# Antibody mutations at the surface of a Kribbella PRC-barrel protein

The target, a PRC-barrel domain containing protein from Kribbella, offers this antibody Fv a hydrophobic patch beside a pair of arginines, bordered by acidic residues and loops.

Target sequence: MNSDRGPEESSAHTLVRLADVALELADPADDVRGRKVVDRNGDQVGKVDGLIIDEAERRVRFLEVGSGGFLGLGEHKQLVPVEAITRVDEDAVHIAPERTQVAGGPAYDPDLEPERRYYDDVYTYYDYPPFGGPYPR

Starting Fv: VH: EVQLVQSGAEVKKPGESLKISCKGSGYFFTYFLIGWVRQMPGKGLEWMGDIGTFLSLLYYSEKFKVQVTISADKSISTAYLQWSSLKASDTAMYYCARDDLSFGNALAYWGQGTLVTVSS VL: DIVMTQTPLSLSVTPGQPASISCRSSQSLLNSYGKTLLHWYLQKPGQSPQLLIYEASNRFEGVPDRFSGSGSGTDFTLKISRVEAEDVGVYYCMQNAGGLPTFGQGTKVEIK

Predicted structure:
């Protein structure tokens, strides 16, 4: 059982905020930070405060969503898996979950480095396969 | 079934521009990386870079990041490798490949290759 | 960048005999998910590369069981228990465990 605690014990977390690393987006229009997040009914959930990148797999994993659109209010932040996105346009990122589902999810504090299990719990909460397994639907 | 179909062979002169393509089919294009691999004549494989096709996250090998531009058009499930000004040293076979999370992000599926010849 | 070093660079094998190819990395290939991200590819003459072994020891679908991979940390081995004519080509190891992906130099396998 030499590795039963997994990669969370590494000093190099694979999940990082885009703002904390020097990565490029090929198209600046794909940078959705600051856009509204709207649910399946068109109701505003919040705004995209950040993007969580999986550096080992080199892909975006989560939207960091600020409740009510306020930046810097960490107690109102949630992670939404990118698998939940149904459409992206100039004004908004559209997601399948309803606002109440997002509000009920595991709270995210960007000032803390969550354990790997937290990210798996977010995927489980939204009923998606855990990342690192089969490709998402 | 997963398929990657690349654009055809190119014969170019130094200084010309070029954009080659890799069209994916048989899978959901936006959930996978498309990587580009160069093979110079008689030489080994060199990873050039890859692009995430959802938010177009780009990674380049340091060697190639000023030499080529990698891009994608999600609406037609196509990735691109582009030179603004070709050099004779760009003569090579260029492969696109798709990773797969189920296989440790190995490059599991490969295009047929695009031979680029740059000569006077 | 993680440097991948293959030995030998060339190998001539009598048909039916075993072959062994070594790959060494400059750093451990254990990723943050606890997986050892070392993969083996075969490029047959005139063909695109094809995945043989992923995560050090798992055969990709359709790969004959005469191919096996082993190793951990920084030292890895690809073995072919009985080389056949169709196994001719160049074998590459590749890592995607840390930083950006890198390939070994390749090992050319020929039948003598």
């Amino acid at each position: 059982m030499n590795s039963d605690r997994g990669p969370e014990e590494s000093s190099a977390h694979t999940l990082v905020r885009l703002a904390d690393v020097a990565l490029e987006l090929a198209d600046p229009a794909d940078d959705v930070r600051g856009r509204k997040v709207v649910d399946r009914n068109g109701d505003q959930v919040g705004k995209v405060d950040g993007l969580i990148i999986d550096e080992a797999e080199r892909r975006v994993r989560f939207l960091e969503v600020g409740s009510g659109g306020f930046l810097g209010l960490g107690e109102h932040k949630q992670l939404v898996p990118v698998e939940a996105i149904t459409r992206v346009d100039e004004d908004a990122v559209h997601i399948a979950p309803e606002r109440t589902q997002v509000a009920g999810g595991p709270a995210y504090d960007p000032d803390l480095e969550p354990e790997r299990r937290y990210y798996d719990d977010v995927y489980t909460y939204y009923d998606y396969p855990p990342f690192g397994g089969p490709y998402p639907r | 079934e997963v398929q990657l179909v690349q654009s055809g062979a190119e014969v170019k002169k130094p200084g010309e521009s070029l954009k080659i393509s890799c069209k994916g089919s048989g899978y959901f294009f936006t959930y996978f990386l498309i990587g580009w691999v160069r093979q110079m004549p008689g030489k080994g494989l060199e990873w050039m870079g890859d692009i995430g096709t959802f938010l177009s996250l780009l990674y380049y090998s340091e060697k190639f990041k000023v030499q080529v531009t990698i891009s994608a058009d999600k609406s037609i499930s196509t990735a691109y490798l582009q030179w603004s000004s070709l050099k004779a040293s760009d003569t090579a076979m260029y492969y696109c490949a798709r990773d797969d999370l189920s296989f440790g992000n190995a490059l599991a599926y490969w295009g047929q290759g695009t031979l680029v010849t740059v000569s006077s | 960048d993680i440097v991948m070093t293959q030995t030998p660079l060339s190998l001539s094998v009598t048909p039916g005999q075993p072959a062994s190819i070594s790959c060494r990395s400059s750093q451990s290939l254990l990723n943050s998910y606890g997986k050892t991200l070392l993969h083996w590819y075969l490029q047959k003459p005139g063909q695109s590369p094809q995945l043989l072994i992923y995560e050090a020891s798992n055969r990709f679908e359709g790969v004959p069981d005469r191919f096996s991979g082993s190793g951990s940390g920084t030292d890895f081995t690809l073995k072919i228990s009985r080389v056949e004519a169709e196994d001719v080509g160049v074998y590459y190891c590749m890592q995607n465990a840390g930083g950006l992906p890198t390939f070994g130099q390749g090992t050319k396998v020929e039948i003598k």

Antibody residues carry H: (heavy) or L: (light), and target residues have no prefix. Numbering is sequential along each chain. All structures and outcomes come from a model that predicts and scores the interface, not from measurement.

Initially, CDR-H2 covers Leu51, Val60 and Ile85, while H:Asp50 and H:Asp99 form salt bridges with Arg58 and Arg59, respectively. Each variant is made from, and compared with, the best design so far, called the reference.

## Variant 1

Problem: H:Leu33 in CDR-H1 rests against Arg58. What does H:L33F do?

Solution: It is expected to hurt, and is dropped. The model cannot place the antibody reliably, so crowding of the arginines by the larger ring is only a guess.

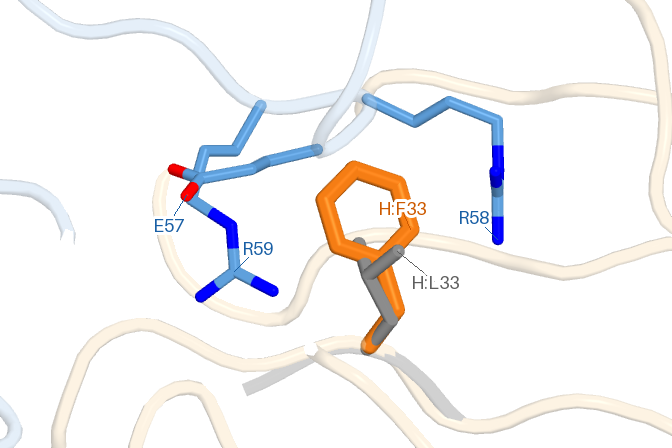
H:L33F laid onto the earlier pose near Arg58 and Arg59, with the old side chain gray, the new one orange and target residues blue. In every panel, a dashed line is a polar contact in that particular model; a bond that most other predictions lack is treated as absent in the text.

## Variant 2

Problem: L:Gly98 in CDR-L3 has no lasting target contact. Does L:G98T matter?

Solution: The modelled interaction gets much stronger, making this the reference. Threonine only grazes Ala56 and Arg58, but H:Asp99 adds a salt bridge with Arg58 and a backbone hydrogen bond to Arg59, and H:Tyr31 meets Tyr135. Replacing flexible glycine may steady the loops around the arginines.

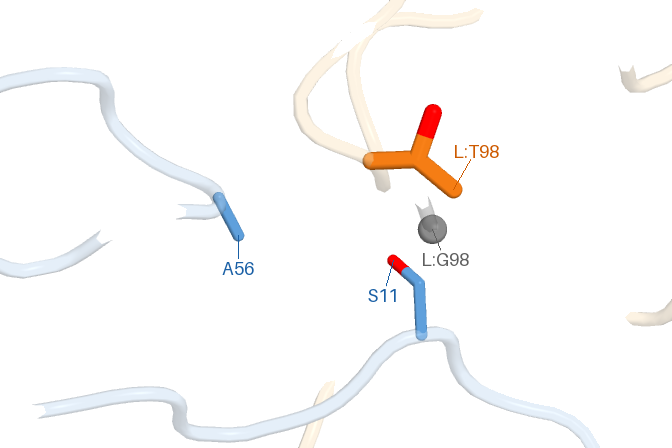
L:G98T with Ser11 and Ala56.

## Variant 3

Problem: How does L:L29H in CDR-L1 fare with L:A97Y in CDR-L3?

Solution: The pair is inferior by the score and is discarded. Position L:29 still makes no stable contact, and tyrosine brushes Ala56 as alanine did. Elsewhere H:Leu57 loses Arg59, but the local contacts do not explain the decline.

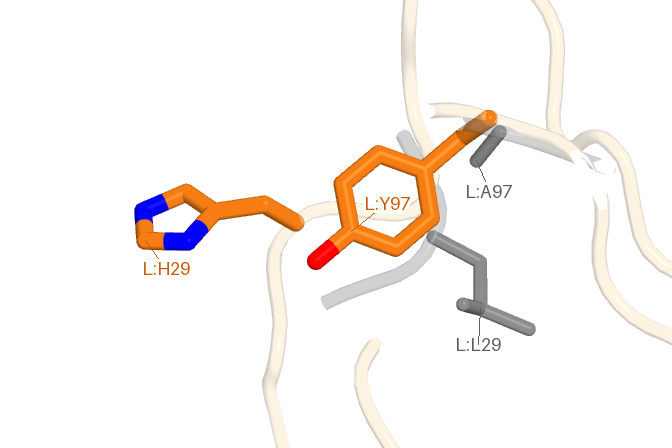
L:L29H and L:A97Y, with the old binder laid onto the new pose and no target residue close enough to draw.

## Variant 4

Problem: What follows from H:F103W in CDR-H3 plus L:S32N in CDR-L1?

Solution: Binding is much less likely, by the model, so the reference stands. Neither ring at H:103 engages the target steadily. Asparagine lies closer against Arg116 than serine did and makes a backbone hydrogen bond to it. However, the antibody shifts, losing hydrogen bonds from H:Ser56 to Asp30 and L:Asn96 to Arg58, which may outweigh that gain.

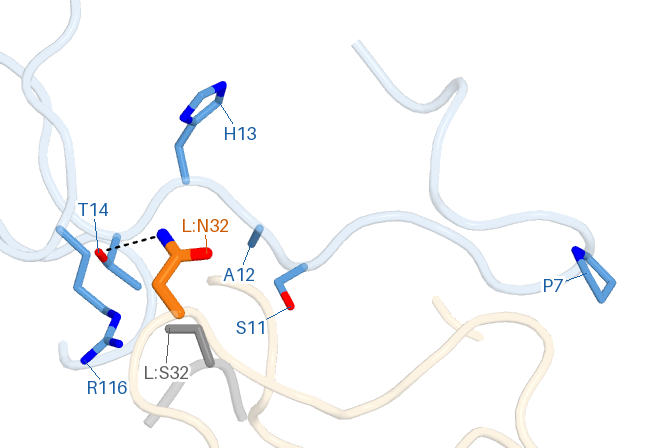
L:S32N with Ser11, His13 and Arg116.

## Variant 5

Problem: What happens when H:L33F accompanies H:L55F in CDR-H2?

Solution: Together they are expected to help, and both are kept. H:Phe55 retains Leu51 and Val60 and trades Asp30 and Val32 for Val82, while H:Phe33 keeps Arg59 but loses Arg58. Since H:L33F alone hurt in an earlier background, better filling of the hydrophobic patch is the likelier cause.

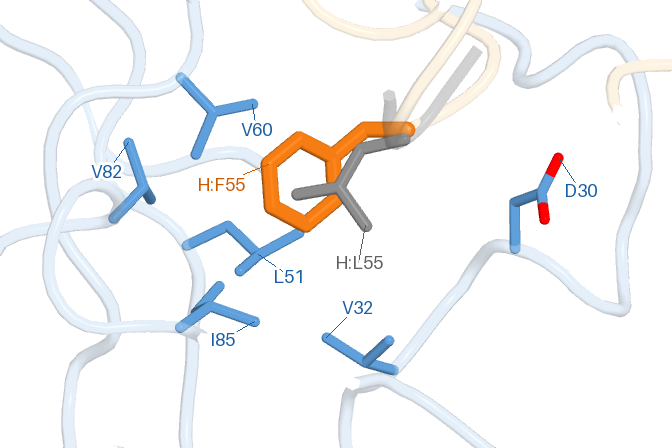
H:L55F among Val32, Leu51, Val60 and Val82.

## Variant 6

Problem: H:Phe33 now lies against Arg59. How does H:F33H compare?

Solution: It is superior by the score and becomes the reference. Histidine preserves that contact and adds a hydrogen bond to Arg59, while H:Trp47 and H:Asp50 settle against Arg58. A smaller, polar ring seems to suit the arginines, even though L:Tyr33 loses some packing.

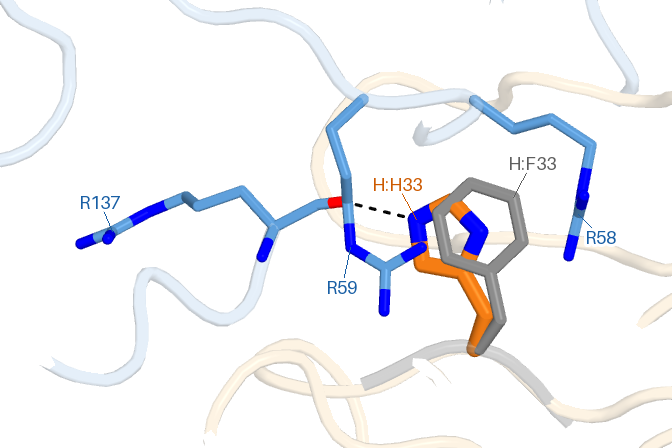
H:F33H with Arg58, Arg59 and Arg137.

## Variant 7

Problem: What is the effect of H:L58H and H:Y59D, both in CDR-H2?

Solution: The modelled interaction gets much weaker, and neither is retained. Histidine keeps Ala26 and engages Glu24, but aspartate scarcely reaches Leu23 and Arg58, which tyrosine covered. The antibody moves, and L:Gly99 and L:Pro101 lose contacts with Arg58. Negative charge may be a poor substitute for the ring, though the mutations are not separated.

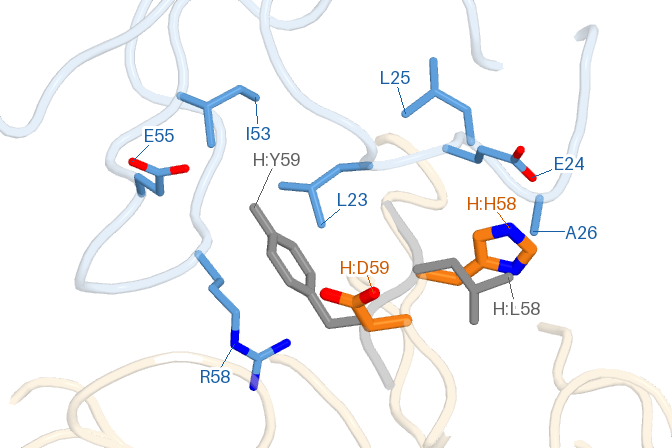
H:L58H and H:Y59D with Leu23, Glu24, Ala26 and Arg58.

## Variant 8

Problem: Suppose H:Y31G, H:Y59D and L:Y33H replace tyrosines in CDR-H1, CDR-H2 and CDR-L1. What results?

Solution: The variant is far inferior by the score and is set aside, with no dependable pose. In the reference, H:Tyr31 contacts Pro136 and Arg137, H:Tyr59 covers Leu23 and Arg58, and L:Tyr33 hydrogen-bonds to Asp54 while touching Arg116 and Phe131. Removing so much aromatic surface is a plausible cause.

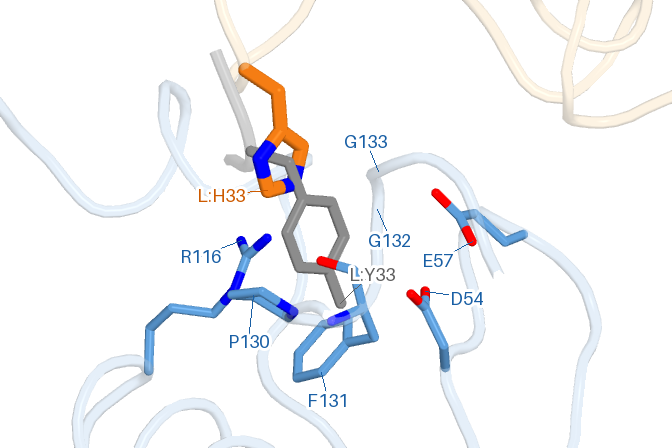
L:Y33H with Asp54, Arg116 and Phe131.

## Variant 9

Problem: How do H:F55D, L:Y33I and L:A97H fare together?

Solution: They are expected to hurt greatly and are rejected. No reliable complex emerges. Aspartate would put charge among Val32, Leu51, Val60 and Val82, and isoleucine cannot reproduce tyrosine's hydrogen bond to Asp54. Both are suspects, although changing L:Ala97, which only skims Ala56, could contribute.

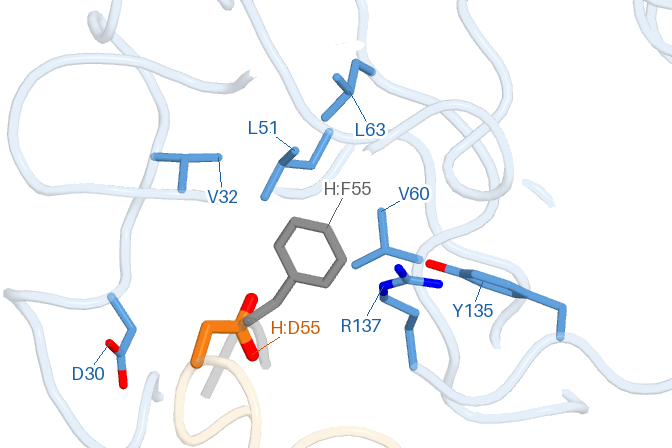
H:F55D laid onto the earlier pose near Val32, Leu51 and Val60.

## Variant 10

Problem: H:Leu101 in CDR-H3 contacts Glu57, Arg59 and Tyr135. What does H:L101A change?

Solution: Predicted binding is about the same, so leucine stays. Alanine gives up those contacts and merely brushes Gly132 and Gly133. Hydrogen bonds to Glu57 and Asp54 disappear elsewhere, while H:Leu57 gains Leu25. The packing of H:Leu101 appears dispensable.

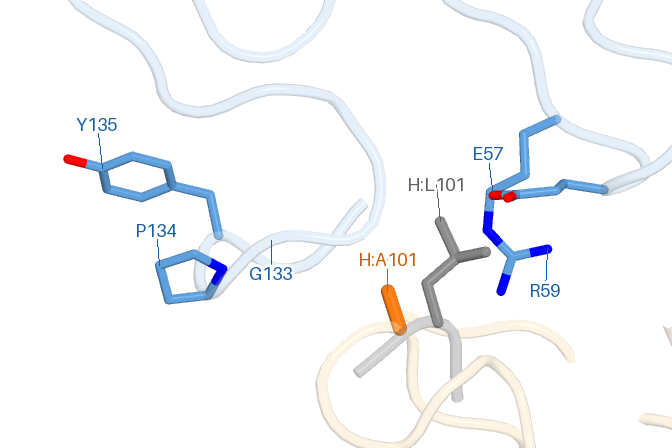
H:L101A with Glu57, Arg59, Gly133 and Tyr135.

## Variant 11

Problem: What if H:F55L restores the original leucine?

Solution: The antibody is much less likely to bind, by the model, so phenylalanine remains. Leucine keeps Val60 and makes backbone hydrogen bonds to it and Tyr135, but loses Val32, Leu51 and Val82. The binding position changes, and H:His33 loses its hydrogen bond to Arg59. This single mutation supports the idea that the larger ring anchors CDR-H2.

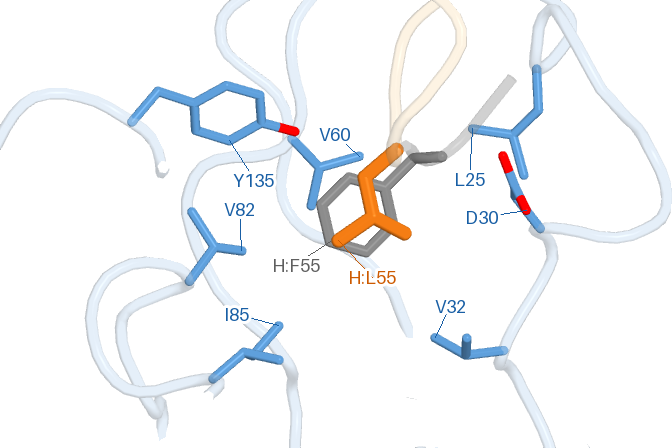
H:F55L with Val32, Val60, Val82 and Tyr135.

## Variant 12

Problem: What comes of combining H:G52D in CDR-H2, H:L101F in CDR-H3 and L:N31S in CDR-L1?

Solution: The modelled interaction gets stronger, and all three enter the reference. Aspartate lightly touches Val60 and Tyr135, where glycine had no stable contact. Phenylalanine lies against Pro134 instead of leucine's partners, and serine drops a faint contact with Ser10. Elsewhere H:Leu57 exchanges Arg59 for Leu18 and Leu25. Aromatic rings often pair well with proline, but no mutation can be credited alone.

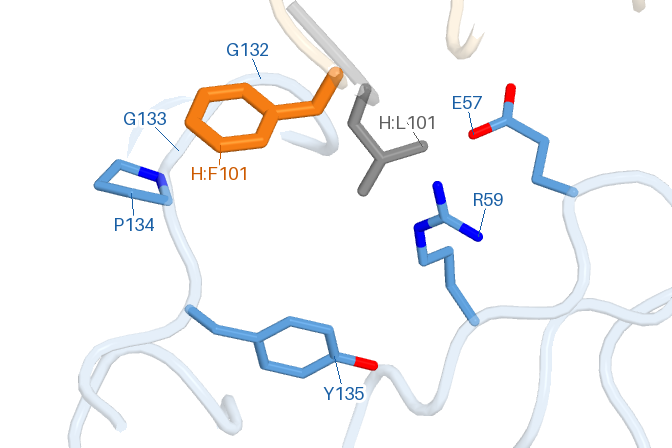
H:L101F with Arg59, Pro134 and Tyr135.

## Variant 13

Problem: L:Gly99 in CDR-L3 skims Glu55, Ala56 and Arg58. What does L:G99K do?

Solution: It is roughly level by the score and is not adopted. Lysine forms a salt bridge with Glu55 and a backbone hydrogen bond with Ala56. The cost of desolvating and ordering its long side chain may cancel these gains.

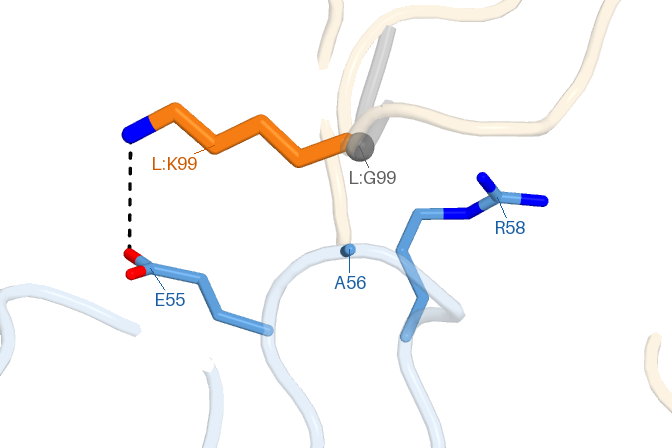
L:G99K with Glu55, Ala56 and Arg58.

## Variant 14

Problem: H:Asp52 sits near Val60 and Tyr135. How does H:D52I fare?

Solution: It is expected to hurt badly, so aspartate stays. The model finds no trustworthy pose, and aspartate's faint contacts do not explain why. Since glycine and aspartate are both accommodated, bulky, β-branched isoleucine may distort CDR-H2.

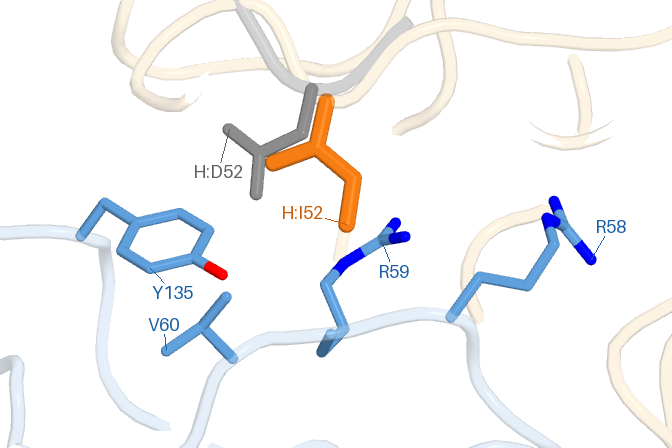
H:D52I laid onto the earlier pose near Arg59, Val60 and Tyr135.

## Variant 15

Problem: What is the result of H:N105Y in CDR-H3 with L:G99D?

Solution: The modelled interaction is essentially unchanged, and the reference holds. Tyrosine replaces asparagine's hydrogen bond to Arg59 with packing against Glu57 and Arg59, perhaps an even trade. Aspartate, like glycine, only grazes Glu55, Ala56 and Arg58, while H:His33 loses Arg58.

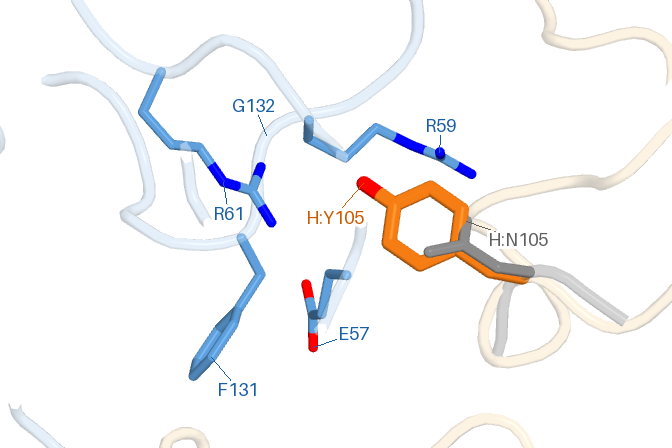
H:N105Y with Glu57, Arg59 and Phe131.

## What the target wants

The best design is variant 12, predicted to be far superior to the start. It carries H:L33H, H:G52D, H:L55F, H:L101F, L:N31S and L:G98T.

Final Fv: VH: EVQLVQSGAEVKKPGESLKISCKGSGYFFTYFHIGWVRQMPGKGLEWMGDIDTFFSLLYYSEKFKVQVTISADKSISTAYLQWSSLKASDTAMYYCARDDFSFGNALAYWGQGTLVTVSS VL: DIVMTQTPLSLSVTPGQPASISCRSSQSLLSSYGKTLLHWYLQKPGQSPQLLIYEASNRFEGVPDRFSGSGSGTDFTLKISRVEAEDVGVYYCMQNATGLPTFGQGTKVEIK

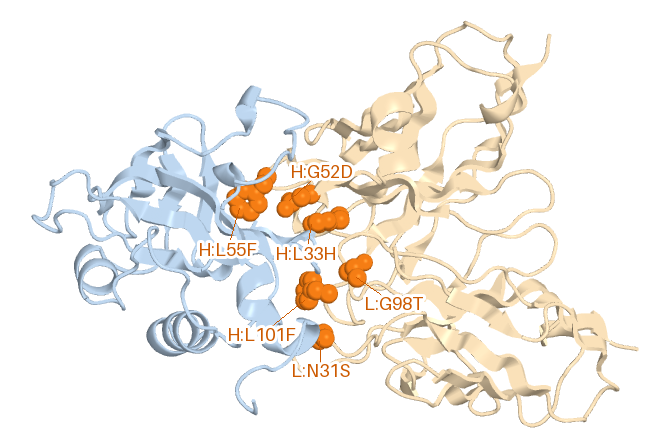
The final complex, with the target pale blue, the binder pale orange and side chains that differ from the start as orange spheres.

The predictions favor a large hydrophobic ring at H:55, against Val32, Leu51, Val60, Val82 and Ile85, flanked by H:Phe54 and H:Leu57. Alongside, H:Ser56 and H:Leu58 pair with the backbone of Ala26 and Glu24, and H:Lys74 bridges to Asp30.

Around Arg58 and Arg59, the favored design combines acids at H:50 and H:99, hydrogen-bonding histidine at H:33, and aromatic packing from H:Trp47 and H:Tyr59. Threonine is strongly preferred over glycine at L:98, apparently for indirect reasons. Positions H:101, H:105 and L:99 tolerate the substitutions tried, and extra contacts there need not help.

The predictions argue against leucine at H:55 and isoleucine at H:52. With less certainty, because the mutations come in combinations, they also discourage charge at H:55 and removal of the tyrosines at H:31, H:59 and L:33.